The target is a histidine phosphatase family protein from Kouleothrix sp.

Target sequence: MTDRLILIRHSQSRPAPGLAPSHYPLTELGRRRCRALAARLAAYAPDLIVASDERKTRETAALTAAHMGLPHVVAPDLHEHRREQVGWLAQEQFDASVQAGFAQPDARVFGEETFNQARDRFAGGVRAALAQHAGHRIAIVTHGTVLALFIAQHAGVAAMPFWHSLGMPAIVVVALPGYRLLEVVEQVRE

Starting minibinder: SSEEIDEAFEIAIEPVEKELAILYKILKKFKKSGNKKGQKAVEKEAKPLQKIEEFLYDNFGPKYN

Predicted structure:
């Protein structure tokens, strides 16, 4: 059944100053939450889990798929807004940078692409994943910024408040075709 | 300040994660040996630390990335 798409923000990760964001692992809390994520996802009956190509999303997908007895794959272009070369920012500085990105989505406020570039790349990745897995109900494990950009584009919600509301992990369900927003689970807990 | 809160989080979370790592190693051994009584005892000891861990991450931890 292909009447909906499930989108997931990865589980709790552990940022580290010596690693680029794409290499951040899950915490033990993040790993435990994948069991709760799997339990919550069962209600939507996905049959395949698709991860972006980052460590935290691959770990979230692998653990969640194992709990559900589902296959999982990695797909291109589903990664976060590229900020791999920015270096370490304190949380307040990071939040301000993201807010500025949403305010000026055509400017390279920080990182290696604009927010509109990240949005369009992610939307293309979603379309490609749906085409590659036509006939399947897929759950895509991805990231907060690209998810907020995508949902704001298609559902008319304000991107910054939506981004701020997402916990780790979170679930966003949209209808197909057209990506109408059906449900948001802001935070999955044990 | 934001920097002080970030540093306080790191100071607070480190001993919690360290103690949980010890308990998880013990739990793994009990699971491997099939010792269900030991498993339950370790899980009971870990629970308040897991609650503290969750509270610290959810309220003060890195939320973005």
């Amino acid at each position: 059944m292909t009447d909906r798409l499930i989108l997931i923000r990865h589980s709790q990760s552990r940022p580290a100053p010596g690693l680029a964001p794409s290499h951040y692992p899950l915490t033990e809390l993040g790993r435990r939450r994948c069991r709760a994520l799997a339990a919550r996802l069962a209600a939507y009956a996905p049959d395949l889990i698709v991860a972006s190509d980052e460590r935290k999303t691959r770990e979230t997908a692998a653990l969640t798929a194992a709990h559900m007895g589902l296959p999982h794959v990695v797909a291109p272009d589903l990664h976060e807004h590229r900020r791999e070369q920015v270096g370490w920012l304190a949380q307040e500085q990071f939040d301000a940078s993201v807010q500025a990105g949403f305010a000026q989505p055509d400017a390279r406020v920080f990182g290696e692409e604009t927010f509109n570039q990240a949005r369009d790349r992610f939307a293309g990745g979603v379309r490609a994943a749906l085409a590659q897995h036509a006939g399947h109900r897929i759950a895509i494990v991805t990231h907060g910024t690209v998810l907020a950009l995508f949902i704001a584009q298609h559902a008319g919600v304000a991107a910054m408040p939506f981004w701020h509301s997402l916990g780790m992990p979170a679930i966003v369900v949209v209808a197909l075709p057209g990506y109408r927003l059906l449900e948001v689970v802001e935070q999955v807990r044990e | 300040s934001s920097e002080e809160i970030d540093e306080a989080f790191e100071i607070a979370i480190e001993p919690v994660e360290k103690e949980l790592a010890i308990l998880y190693k013990i739990l793994k051994k009990f699971k491997k040996s099939g010792n269900k009584k030991g498993q339950k005892a370790v899980e009971k000891e870990a629970k308040p630390l897991q609650k503290i861990e969750e509270f610290l991450y959810d309220n003060f931890g890195p939320k973005y990335n």

Every structure here is modeled, and every statement about binding is a prediction from those models, not a measurement.

Round 1 makes the binder substitutions D6S, Q50K, G61T and K63Y. D6 and the G61 backbone hydrogen-bond to target Q91, Q50 rests against target R32, and the K63 backbone bonds to target R9. With these changes, the binder is predicted to bind about as tightly, so the starting design remains the running best. Y63 meets target F94, perhaps offsetting the lost bonds and the positive charge that K50 places beside R32.

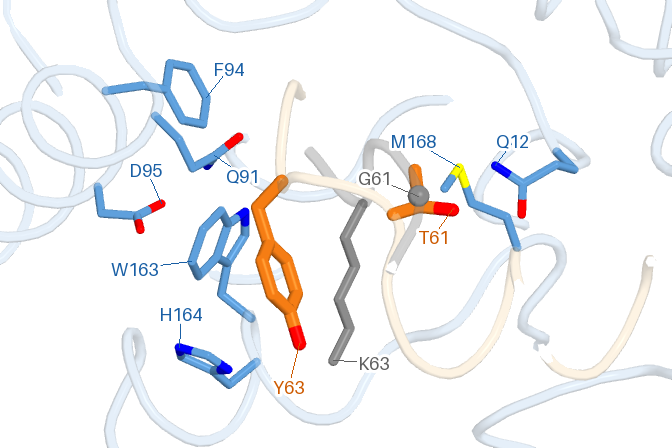
K63Y and G61T near target Q12, Q91 and F94, with old side chains gray, new ones orange and target residues blue. These views use one predicted model apiece and draw its polar contacts as dashes; the text goes by what most predictions agree on, which may be fewer bonds.

Round 2 tries E53Y in the second helix, where the glutamate lies against target L29 and forms a salt bridge with target R32. Relative to the running best, this gives a far poorer predicted binder, and it is dropped. No reliable bound arrangement emerges. A bulky, neutral ring probably cannot reproduce the glutamate's fit and charge pairing.

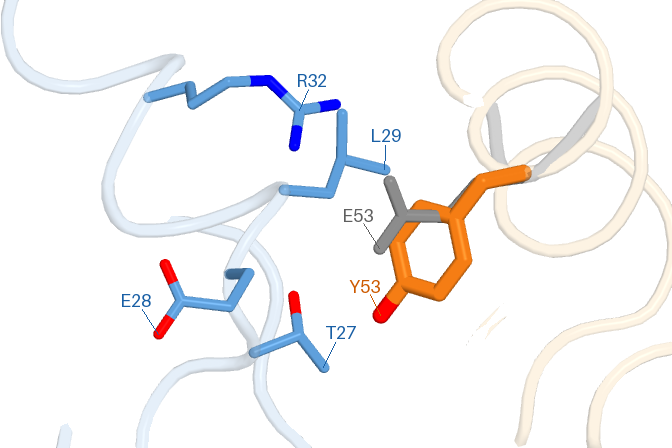
E53Y overlaid on the earlier design's pose, beside target L29 and R32.

Round 3 combines D6R and Q50R, replacing neighbors of target Q91 and R32, respectively. In silico, the pair looks like a wash and is not kept. R6 only grazes target W88 and Q91, and R50 sits near the like-charged R32. Binder E3 gains contacts with target A90 and Q91, which may balance backbone bonds lost from the binder's tail.

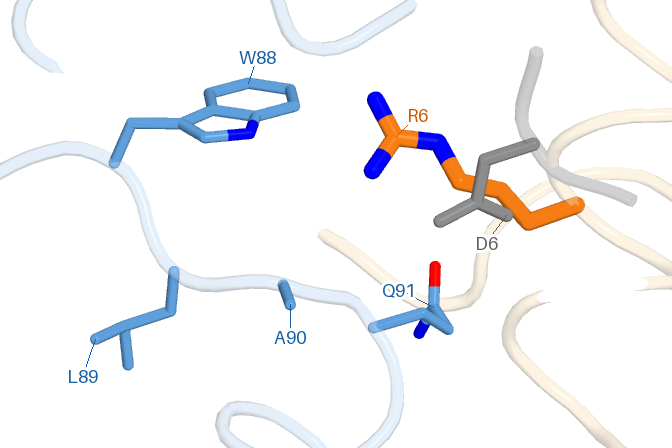
D6R near target W88 and Q91.

Round 4 introduces E43R, K63R, Y64R and N65D. E43 has no lasting target contact. In the tail, K63 bonds to target R9, Y64 touches target F94, and N65 contacts target S13, Y24 and R83. The binder is now predicted to bind more tightly and becomes the running best. R64 lies against target P15, W88, Q91 and F94 and hydrogen-bonds to the L89 backbone, while D65 forms a salt bridge with target K56. A better-anchored tail is the likely reason, although no single substitution can be credited.

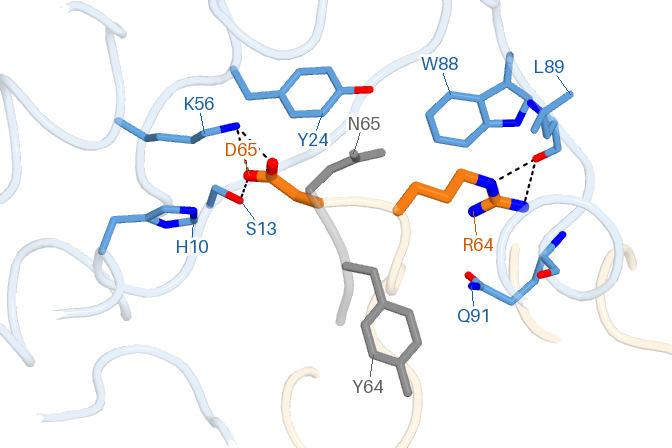
N65D and Y64R among target S13, Y24, K56, W88, L89 and Q91.

Round 5 makes D6Q and G61A, at positions that no longer contact the target consistently. The result is a better predicted binder, and both are carried forward. Q6 brushes target W88 and Q91, and A61 has no steady partner. Alanine may stiffen the start of the tail, but the contacts offer no clear explanation.

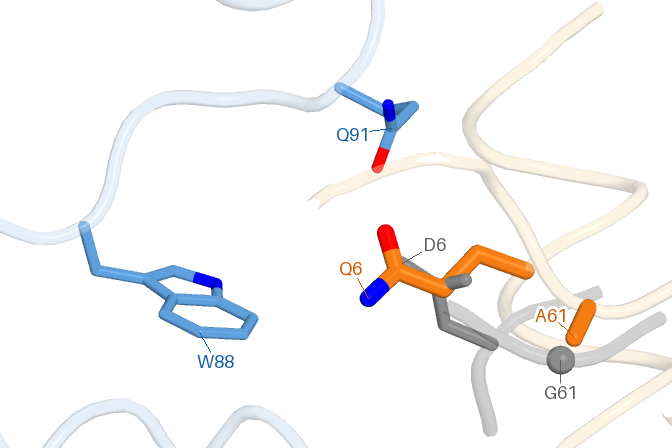
D6Q and G61A, with target W88 and Q91.

Round 6 tests F9Y, Q50N and Y57W. F9 skims target R14, Q50 touches target R32, and Y57 nestles against target Q12, T27 and L29. Computationally, this is a large downgrade, and it is discarded. N50 gains a hydrogen bond to R32, but Y9 loses contact, W57 trades T27 and L29 for target M168, and the salt bridge from binder E10 to R14 disappears. The combination seems to disturb how the helices sit.

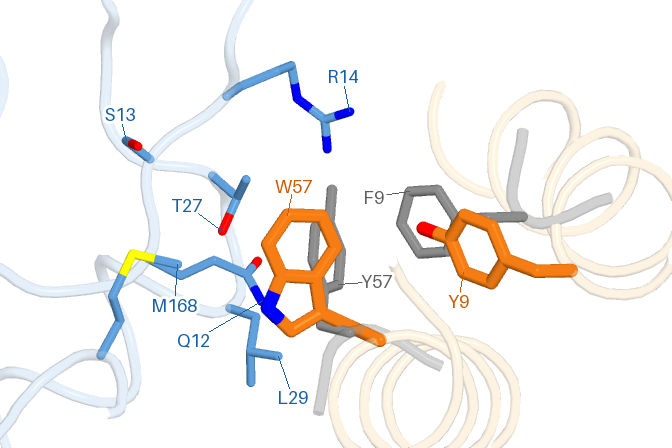
Y57W and F9Y near target Q12, R14, T27, L29 and M168.

Round 7 pairs E3M with D58P. E3 hydrogen-bonds to the backbone of target Q91 and E92, and D58 forms salt bridges with target R33 and R189. With these substitutions, predicted binding is far weaker, and neither is kept. The model finds no dependable placement for the binder. Proline removes the charge and tends to break helices, making it the likelier cause, though E3M may contribute.

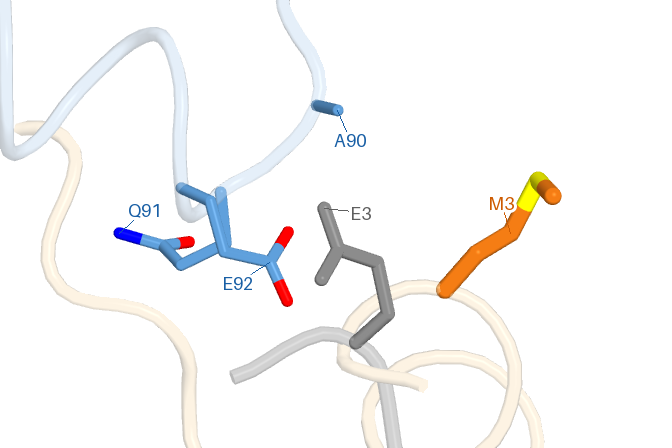
E3M beside target A90, Q91 and E92.

Round 8 makes N59D alone, at a second-helix position with no regular target partner. This yields a better predicted binder and a new running best. D59 has no steady contact either, but binder R63 gains a hydrogen bond to the backbone of target H164. The effect is presumably indirect, through the tail's position or general attraction to this arginine-rich surface.

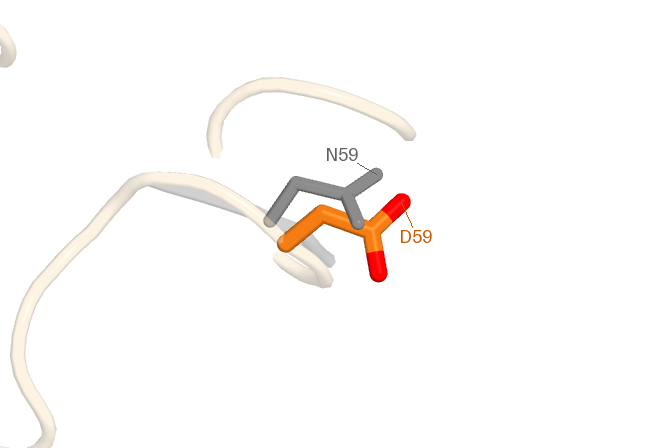
N59D, with no target residue close enough to be drawn.

Round 9 applies E3S, R63A, R64F and D65I. E3 contacts target A90 and Q91. R63 bonds to the backbone of target W163, H164 and L166, R64 to that of target L89, and D65 pairs with target K56. In silico, the set is a major downgrade and is rejected. No convincing complex forms, plausibly because the nonpolar tail side chains can supply none of these bonds.

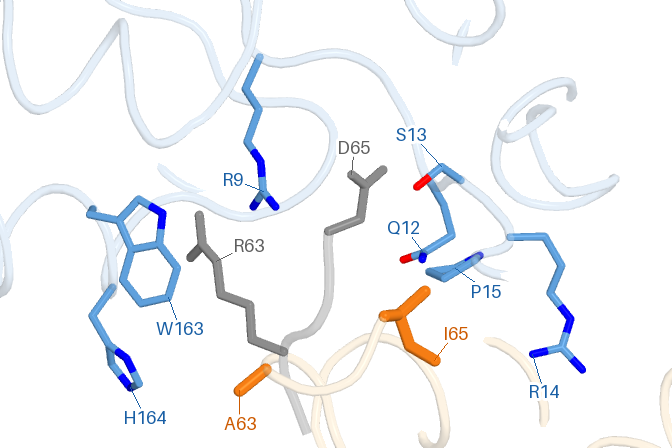
D65I and R63A overlaid on the earlier design's pose, near target R9, S13, W163 and H164.

Round 10 tries E10M, E17L and R63E. E10 forms a salt bridge with target R14, E17 lightly touches target R14 and T27, and R63 holds the backbone around target H164 despite the nearby positive charge of target R9. The variant is predicted to bind less tightly and is set aside. E63 pairs with R9 but loses the bonds around H164, and M10 abandons R14. The new charge pair apparently does not repay these losses.

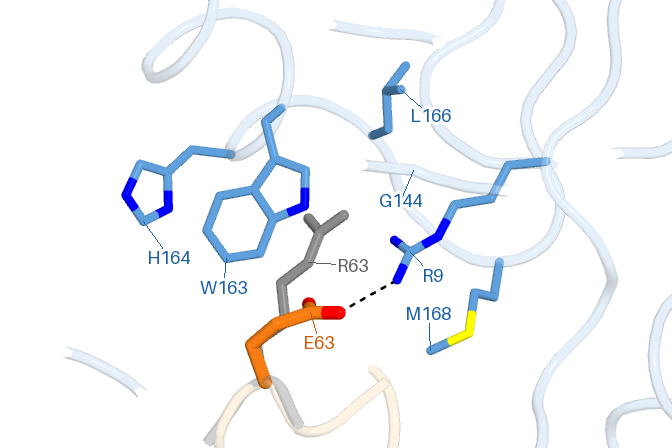
R63E near target R9, W163, H164 and L166.

Round 11 makes E7K, E14K and E54N. E7 and E14 make no sustained target contact. E54 touches target L29 and forms a salt bridge with target R33, but also lies near the negative target E190. Together, the substitutions give a better predicted binder, which becomes the running best. Neutral N54 hydrogen-bonds to R33 without repelling E190. That may explain the gain, although the lysines, with no steady target contacts, could help by changing the binder's overall charge.

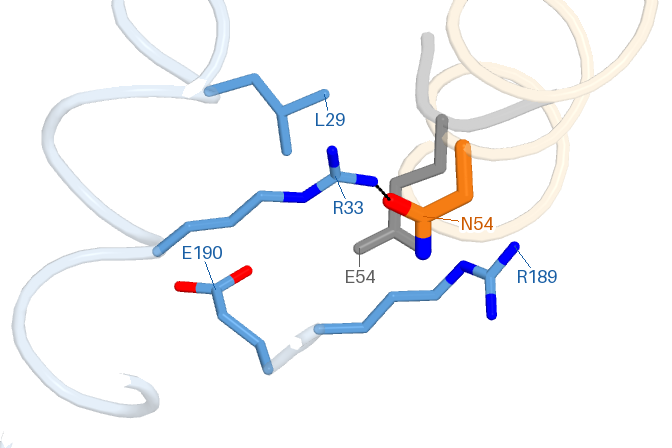
E54N with target L29, R33, R189 and E190.

Round 12 tests R63D and R64Q. R63 grips the backbone around target H164, and R64 contacts target P15, W88, L89 and Q91. The computed result is a downgrade, so both arginines stay. Q64 preserves much of its predecessor's contact, whereas D63 retains only a backbone bond to Q91. As in round 10, an acid at position 63 cannot donate the arginine's hydrogen bonds, which probably contributes.

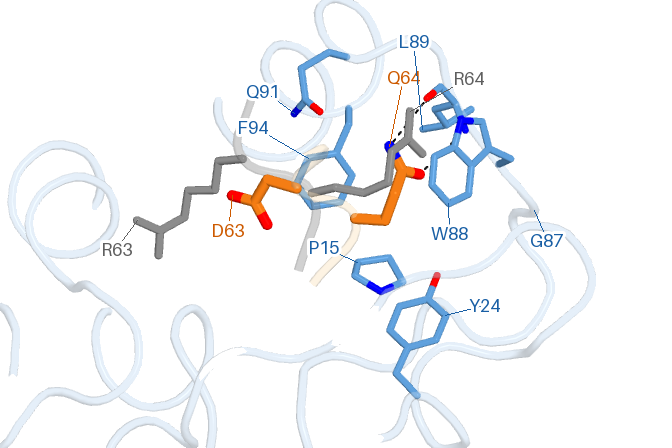
R64Q and R63D near target P15, Y24, W88, L89 and Q91.

Round 13 enlarges side chains with N54Q, Y57W and D65E. N54 bonds to target R33, Y57 contacts target Q12, R14, T27 and L29, and D65 binds target S13 and K56. The binder is expected to bind just as tightly, and the running best stands. Each replacement keeps essentially the same partners, probably because the chemistry is conserved. W57 retains T27 and L29 here, so tryptophan by itself is unlikely to explain round 6.

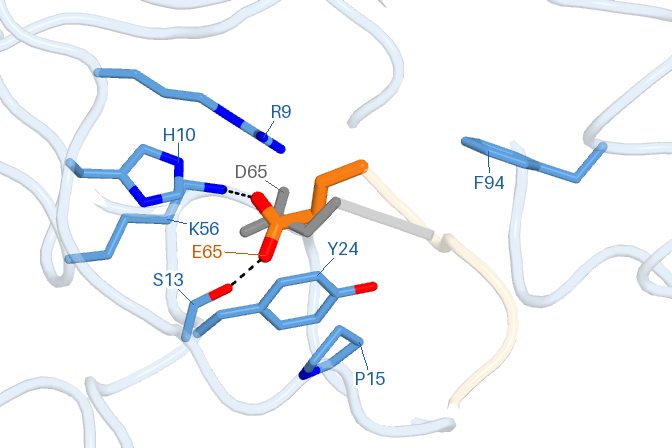
D65E near target R9, S13, P15, Y24 and K56.

Round 14 combines N54D with R64Q. N54 hydrogen-bonds to target R33, while R64 lies against target P15 and W88 and bonds to target L89 and Q91. The pair makes a poorer predicted binder and is not retained. D54 gains a salt bridge with R33, but Q64 loses the L89 bond. Both variants carrying R64Q fare worse, suggesting a preference for arginine, though neither isolates it.

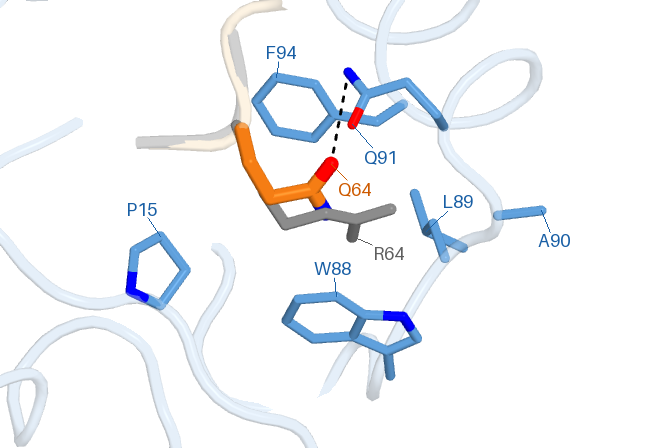
R64Q beside target P15, W88, L89 and Q91.

Round 15 makes E53D, shortening the side chain that contacts target L29 and R32. In silico, this is a large downgrade, and the glutamate stays. D53 still forms the salt bridge with R32 but no longer reaches L29. Taken with E53Y, this suggests that the position needs glutamate's length and shape as well as its charge.

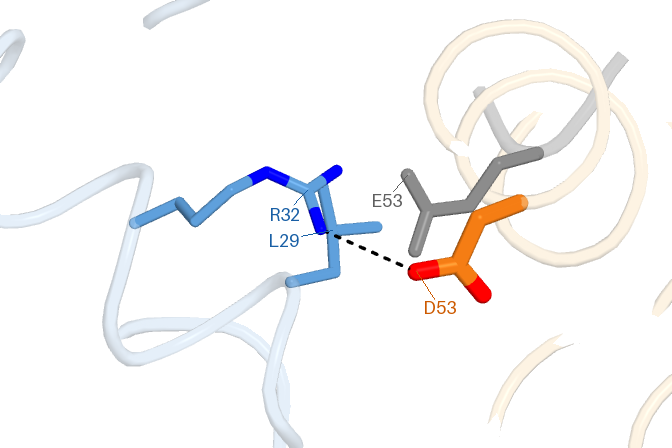
E53D beside target L29 and R32.

The best design overall comes from round 11 and is predicted to bind far better than the start, with a confidently modeled interface. It carries D6Q, E7K, E14K, E43R, E54N, N59D, G61A, K63R, Y64R and N65D.

Final sequence: SSEEIQKAFEIAIKPVEKELAILYKILKKFKKSGNKKGQKAVRKEAKPLQKIENFLYDDFAPRRD

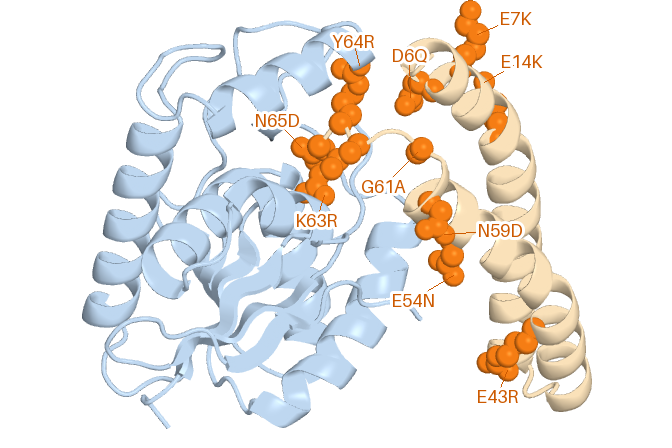
The final complex, with the target pale blue, the binder pale orange and side chains that differ from the start as orange spheres.

Against this target, the predictions favor a second helix that complements an arginine-rich surface. The clearest requirement is glutamate at binder position 53, spanning target L29 and R32. The best design also has a neutral amide at 54 for target R33, an aromatic ring at 57 against target Q12, T27 and L29, and aspartate at 58 for target R33 and R189. Aspartate at 59 helps without steady contact, and first-helix acids at 10 and 17 can pair with target R14.

In the tail, the predictions favor arginine at 63 to bond with the backbone around target H164, arginine at 64 to lie against target P15 and W88, and either acid at 65 for target K56. They argue against shortening or aromatizing position 53 and, less certainly because these came in combinations, against proline at 58, acids at 63, glutamine at 64 and a nonpolar tail. An added salt bridge does not ensure better predicted binding when packing or backbone hydrogen bonds are lost along with it.